Researcher: What surface of the target does this minibinder cover?

Modeller: A patch of helices, strands and loops on arachnid nuclear transport factor 2, where aromatic and aliphatic side chains lie among polar and charged ones. All structures and binding effects here are computed, not measured.

Researcher: The target sequence is MALNPNYEQIGKHFVQQYYAIMDDNNQRLNVANFYSETNSLMTFEGTQCMGRAKILEKFQSLTFSKIQHVITLIDSQPTFDNGVLVTVLGQLKTDDDPPHTFNQTFVLKSLGDTFFVEHDIFRLALHA

The starting binder, our first reference, is PFYKMSNEDQLAEVVRLAEKGEIEPANGFFLLAGVLFRAVEKGNKKLADEVRKEIKRFFGQFL

Backbone model:
Amino acid sequence: MALNPNYEQIGKHFVQQYYAIMDDNNQRLNVANFYSETNSLMTFEGTQCMGRAKILEKFQSLTFSKIQHVITLIDSQPTFDNGVLVTVLGQLKTDDDPPHTFNQTFVLKSLGDTFFVEHDIFRLALHA
Amino acid sequence: PFYKMSNEDQLAEVVRLAEKGEIEPANGFFLLAGVLFRAVEKGNKKLADEVRKEIKRFFGQFL
């Protein structure tokens, strides 16, 4: 299986648009469309949510009204299955709270000519 | 809201906005990429082919 030669561009564009939608109060929940019904696992601050329905429920459970992500770094690597591993370091700010450093890791799995988020690990960075 | 629309309605909505120039191209591409994934996941080849055509038509610069 060949590695995807466009892994850096795919990872960068995905992350930029993912957070643009997350930061838009009217579009935030549209990110759920990139998670599979059965094959996506999100670990959000240690809580595991399997599948689009549970992941959507997790996003709906968040109590902030406004969020902004500022990306510091994006690193991407190709996977053997034509996918992309993406790690993000940045800061986020909810409502009027102080900003917090976060790390988020995505595995974008290839499905023919499409990608979906197979894995998503989100953590606020303690002591950062 | 958009995420509650059927795949077919999501495609139609993005196409409508793109025809009017009322959607930012990177955002339109991202939304149709989501529709394409869901169509492929469900095995809906006809819809998947329709989405591929519209991505190429309006957002081919991202391919």

Binder Leu31 touches target Asn30, and Phe37, also in helix 2, rests against target Phe34, Tyr35, Ser36, Leu111 and Phe116. Does L31M/F37D make the association less stable?

Modeller: Yes, predicted association becomes far less stable, with no reliable pose. A carboxylate probably suits that largely hydrophobic site poorly, though the replacements aren't separated.

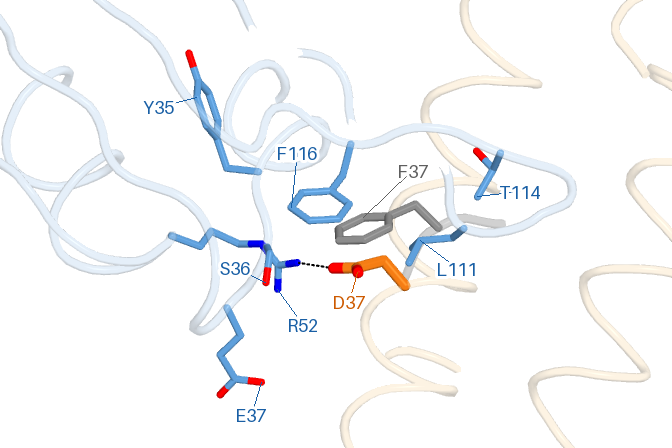
F37D near target Tyr35, Ser36, Leu111 and Phe116, with the old side chain gray, the new one orange and target residues blue. These views use one predicted model apiece and draw its polar contacts as dashes; the text follows the consensus of the predictions, so the two can differ.

Researcher: Binder Lys42 forms a salt bridge with target Glu37. In which direction does F37D/K42H push binding?

Modeller: Sharply downward in the prediction, and the placement is again uncertain. Both designs share Asp37, which points to the lost ring without clearing His42.

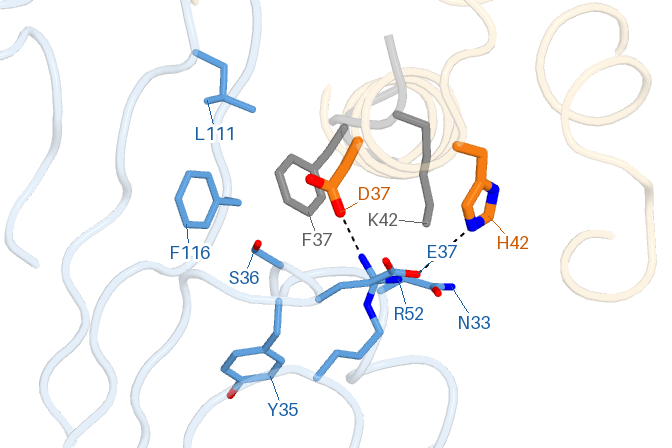
F37D/K42H near target Tyr35, Glu37, Leu111 and Phe116.

Researcher: Binder Gly34, in helix 2, grazes target Asn33 and Phe34. Is G34I worse at binding than the reference?

Modeller: Yes, it is predicted to be far worse. Ile34 meets target Phe34 and Phe115, but the binder shifts, and its Phe2 and Tyr3 lose their original packing. There seems to be too little room for the side chain.

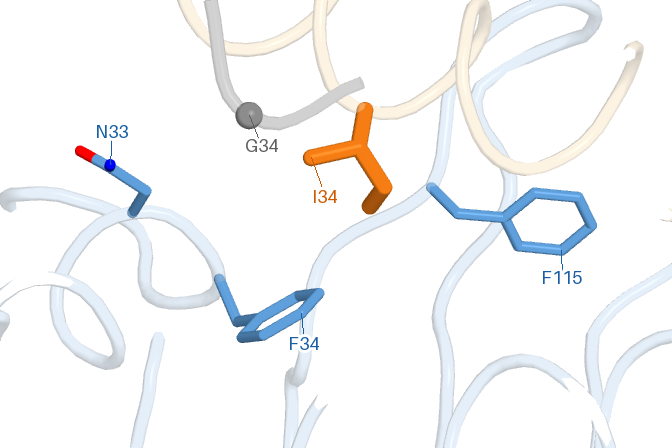
G34I beside target Asn33, Phe34 and Phe115.

Researcher: Binder Leu36 lies against target Thr114. Does L36G destabilize the association?

Modeller: Yes, the modelled association is much less stable, and no dependable pose emerges. Glycine removes the side chain meeting that strand and may also loosen helix 2.

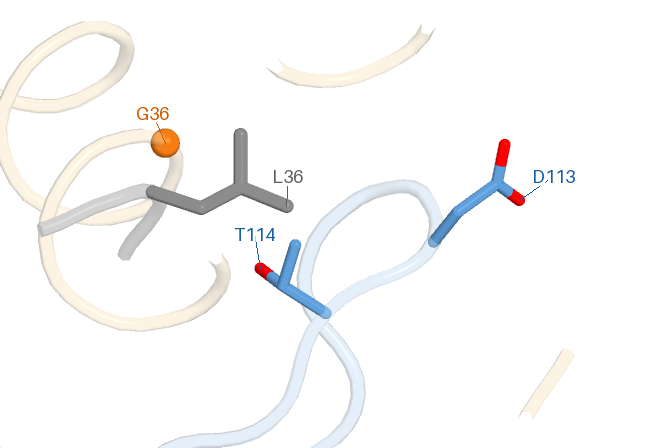
L36G beside target Asp113 and Thr114.

Researcher: Back at binder Gly34, close to target Asn33 and Phe34, which way does G34Q push binding?

Modeller: Steeply downward, by prediction, leaving no trustworthy arrangement. Polar glutamine fares badly as nonpolar isoleucine does, suggesting that size is the trouble.

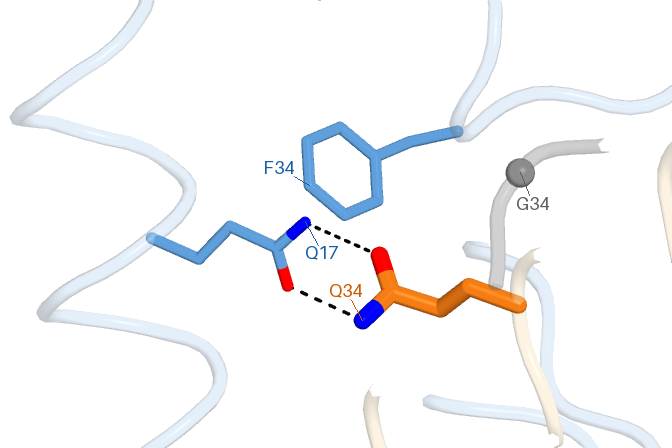
G34Q with target Gln17 and Phe34.

Researcher: Binder Tyr3, in a loop, contacts target Leu29, Asn30 and Leu56, with a backbone hydrogen bond to Asn30. Is Y3M a worse binder than the reference?

Modeller: Yes, it is computed to be far worse, with no clear docking position. Flexible methionine probably cannot replace the ring's broad packing surface.

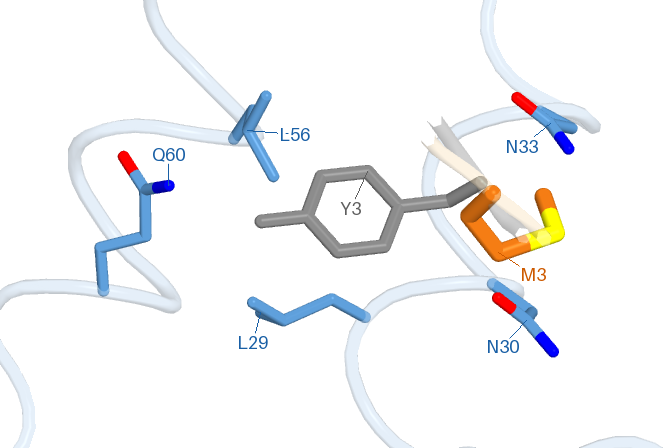
Y3M laid onto the earlier pose, near target Leu29, Asn30 and Leu56.

Researcher: Binder Phe37 and Val40 both touch target Leu111. Does F37Y/V40I make the complex less stable?

Modeller: Yes, predicted stability falls greatly. Tyr37 hydrogen-bonds to target Ser36 but loses target Phe34 and Tyr35, while Ile40 only brushes the surface. The hydroxyl may displace the ring, although Ile40 could share the blame.

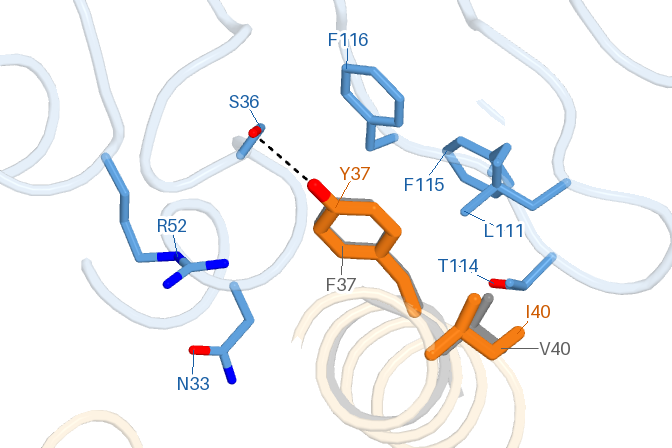
F37Y/V40I near target Ser36, Leu111, Thr114 and Phe116.

Researcher: K42Y gives up the binder's salt bridge to target Glu37. In which direction does it move binding?

Modeller: Upward in the prediction, so this design becomes the reference. Tyr42 hydrogen-bonds to target Arg52, which plausibly prefers a neutral hydroxyl nearby to another positive charge.

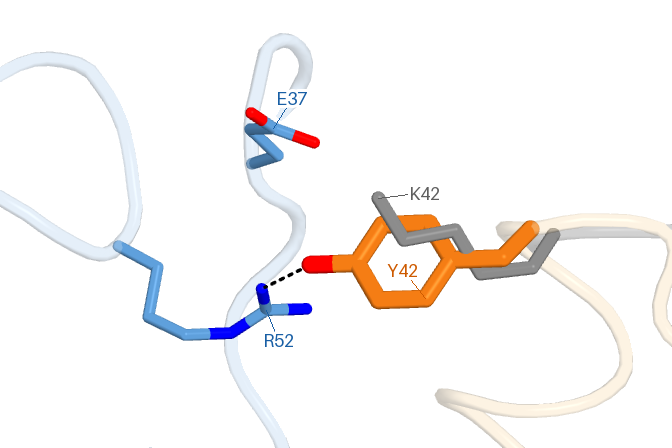
K42Y with target Glu37 and Arg52.

Researcher: Binder Arg38 hydrogen-bonds to target Asn33 and lies against both it and target Arg52. Is R38M worse than the new reference?

Modeller: No, predicted binding is better, and the replacement is kept. Met38 retains both packing partners. Relief of repulsion between the arginines likely outweighs the lost hydrogen bond.

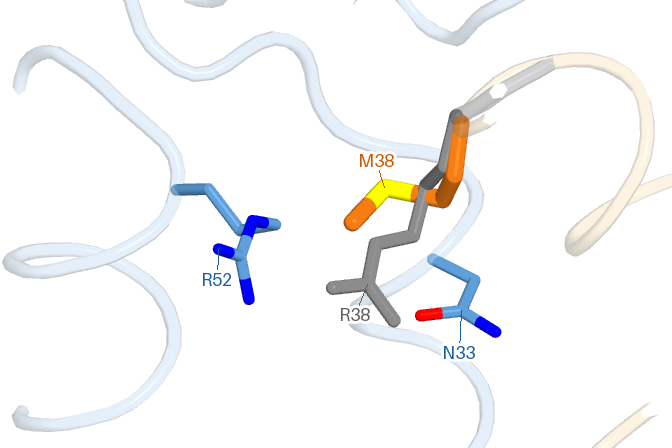
R38M with target Asn33 and Arg52.

Researcher: Binder Ala26, early in helix 2, hardly reaches target Gln17. Does A26D weaken the association?

Modeller: No, computed stability is about the same, and the reference stands. Asp26 also only skims Gln17, so it probably adds little.

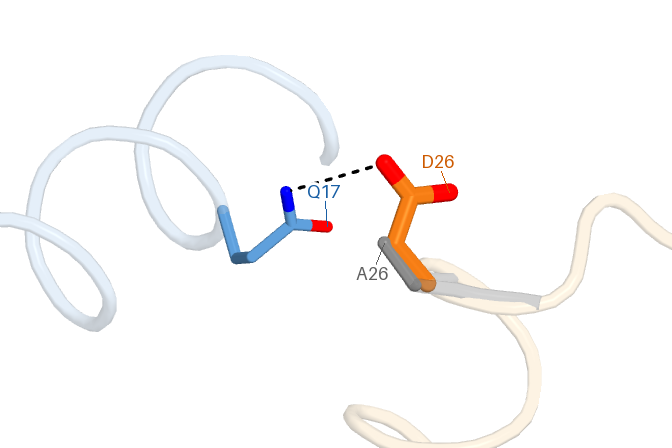
A26D beside target Gln17.

Researcher: Binder Ala33 sits against target Phe34. Where does the pair A26D/A33Q push binding?

Modeller: Upward, as modelled, and both replacements join the reference. Gln33 still meets target Phe34, Asp26 now packs against target Gln17, and binder Arg52 against target Asp113, while binder Val40 leaves target Leu111. Since A26D alone changes little, the longer Gln33 probably supplies the gain, by itself or together with Asp26.

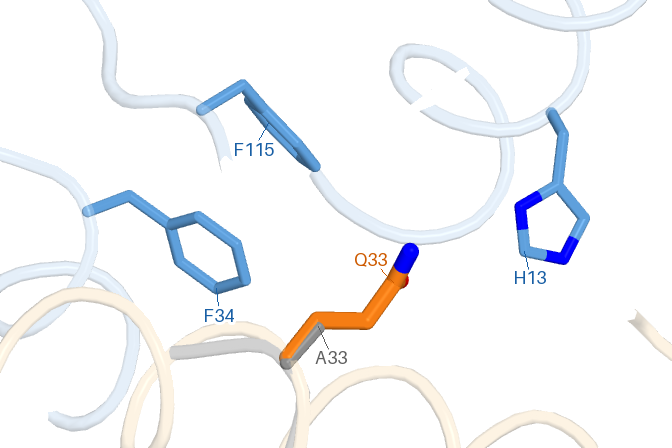
A33Q with target His13, Phe34 and Phe115.

Researcher: Binder Phe29 leans on target His13. Does F29Q bind worse than the reference?

Modeller: Yes, it is expected to be worse. Gln29 finds no lasting partner, and binder Asp26 loses its packing with target Gln17. The ring apparently helps seat this end of helix 2.

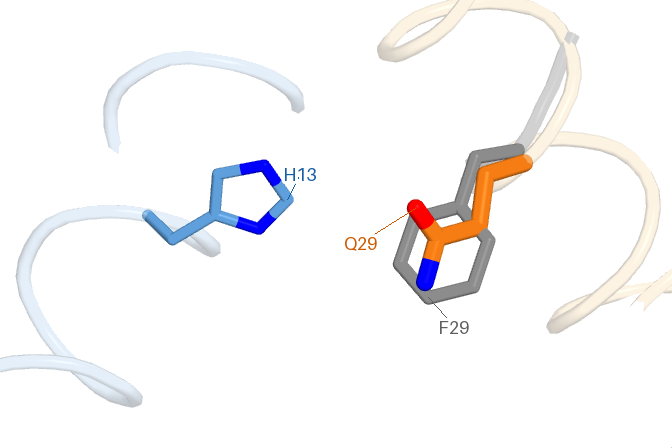
F29Q beside target His13.

Researcher: Binder Tyr3 touches target Leu29, Asn30 and Leu56, while binder Gly34 makes only faint contact. Does Y3I/G34T make the association less stable?

Modeller: Yes, far less stable in the prediction. Ile3 keeps only Leu56, Thr34 presses on target Asn33 and Phe34, and binder Gln10 and Asn27 lose their hydrogen bonds to the target. Lost aromatic packing and crowding could both contribute.

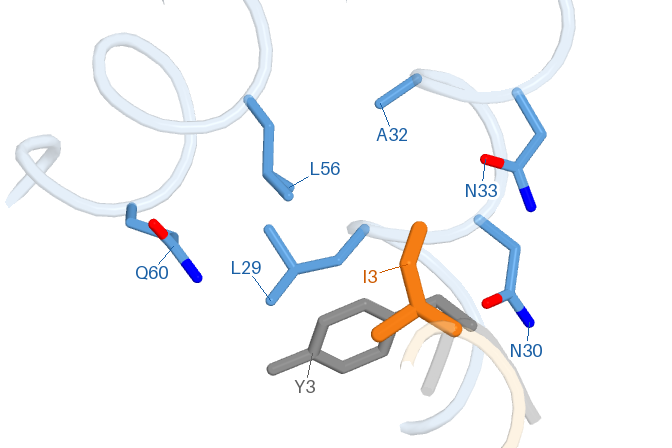
Y3I near target Leu29, Asn30 and Leu56.

Researcher: Binder Glu41 hydrogen-bonds to target Ser36 and the Glu37 backbone, and forms a salt bridge with target Arg52. Which way does E41D push binding?

Modeller: Nowhere much; predicted binding stays put, as does the reference. The shorter Asp41 loses those bonds, while binder Val40 regains target Leu111. The contacts don't readily explain so little cost.

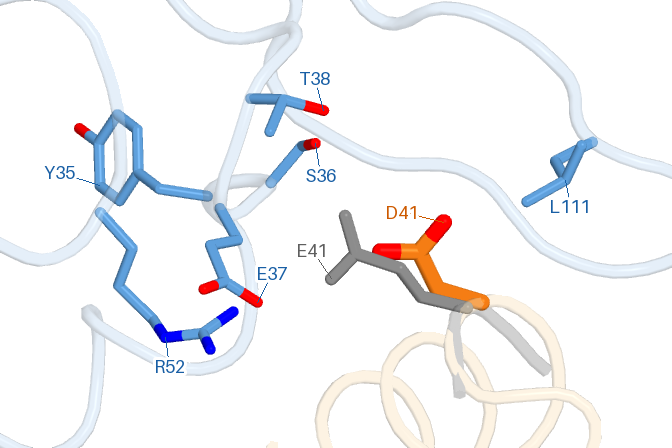
E41D near target Ser36, Glu37, Arg52 and Leu111.

Researcher: G34H puts a ring where the binder's glycine skirts target Asn33 and Phe34. Is it worse than the reference?

Modeller: Yes, modelled binding is far worse. His34 contacts both, but the binder moves, separating its Phe2 from target Asn30 and its Tyr3 from target Leu29. Crowding again seems likely.

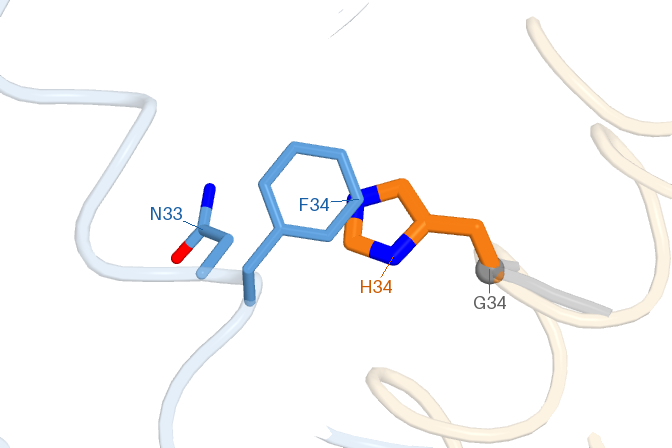
G34H with target Asn33 and Phe34, the old binder laid onto the new pose.

Researcher: Neighbouring binder Val35 scarcely meets target Asn33. Does V35Y destabilize the complex?

Modeller: Yes, computed stability drops sharply. Tyr35 hydrogen-bonds to target Asn30 and rests on Asn33, but binder Tyr3, Gln10 and Asn27 lose their hydrogen bonds to the target. Accommodating the ring seems to cost more than it returns.

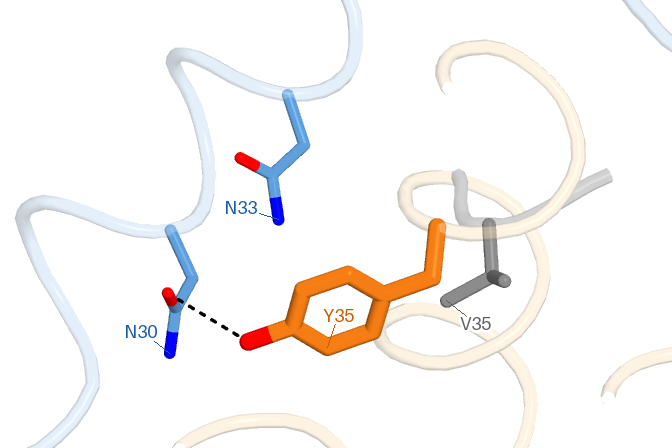
V35Y beside target Asn30 and Asn33.

Researcher: Binder Asn27 hydrogen-bonds to target Gln27. In which direction does N27R push binding?

Modeller: Neither way appreciably in the prediction, so it isn't kept. Arg27 hydrogen-bonds to target Gln17 and Gln27 and touches Ile21, while binder Leu31 loses target Asn30. Gains and losses may cancel.

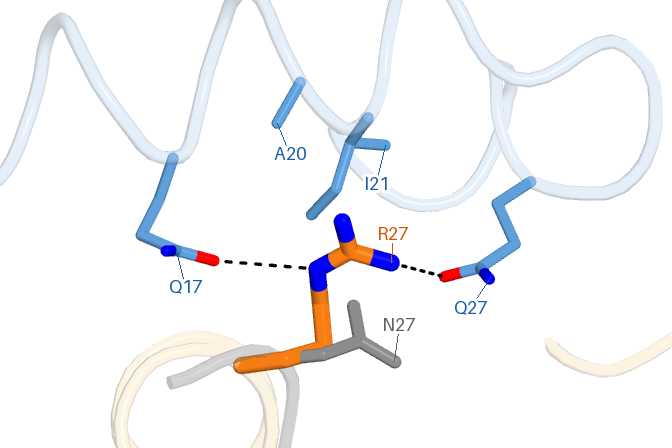
N27R with target Gln17, Ile21 and Gln27.

Researcher: Which design is best overall?

Modeller: A26D/A33Q/R38M/K42Y, which has a confidently modelled interface and is predicted to bind far better than the start. Its sequence is PFYKMSNEDQLAEVVRLAEKGEIEPDNGFFLLQGVLFMAVEYGNKKLADEVRKEIKRFFGQFL

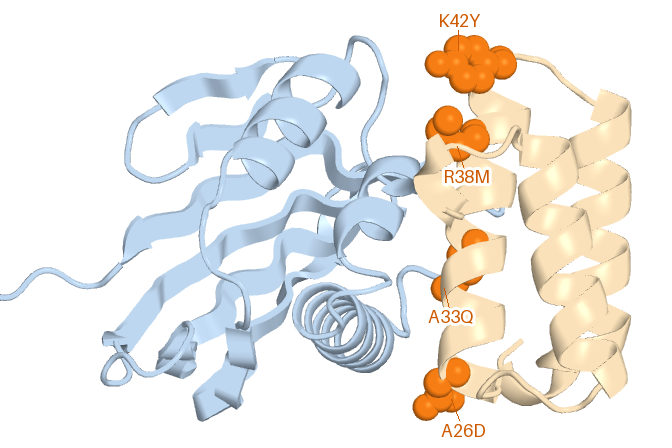
The final complex, target pale blue and binder pale orange, with side chains that differ from the start as orange spheres.

Researcher: What does this target want from a binder?

Modeller: The predictions favor aromatic packing: binder Tyr3 on target Leu29 and Leu56, binder Phe29 on target His13, and probably binder Phe37 among target Phe34, Tyr35, Leu111 and Phe116. Binder Leu36 matters against target Thr114. Binder Phe30 also packs broadly, though no design tests it.

Near target Arg52, they favor uncharged Met38 and Tyr42 on the binder over positive side chains. They also favor binder Gln33, alongside Asp26, and tolerate aspartate at binder position 41 and arginine at 27. They argue for keeping binder Gly34, and for avoiding a bulky ring at 35 and, less certainly, polar groups at 37.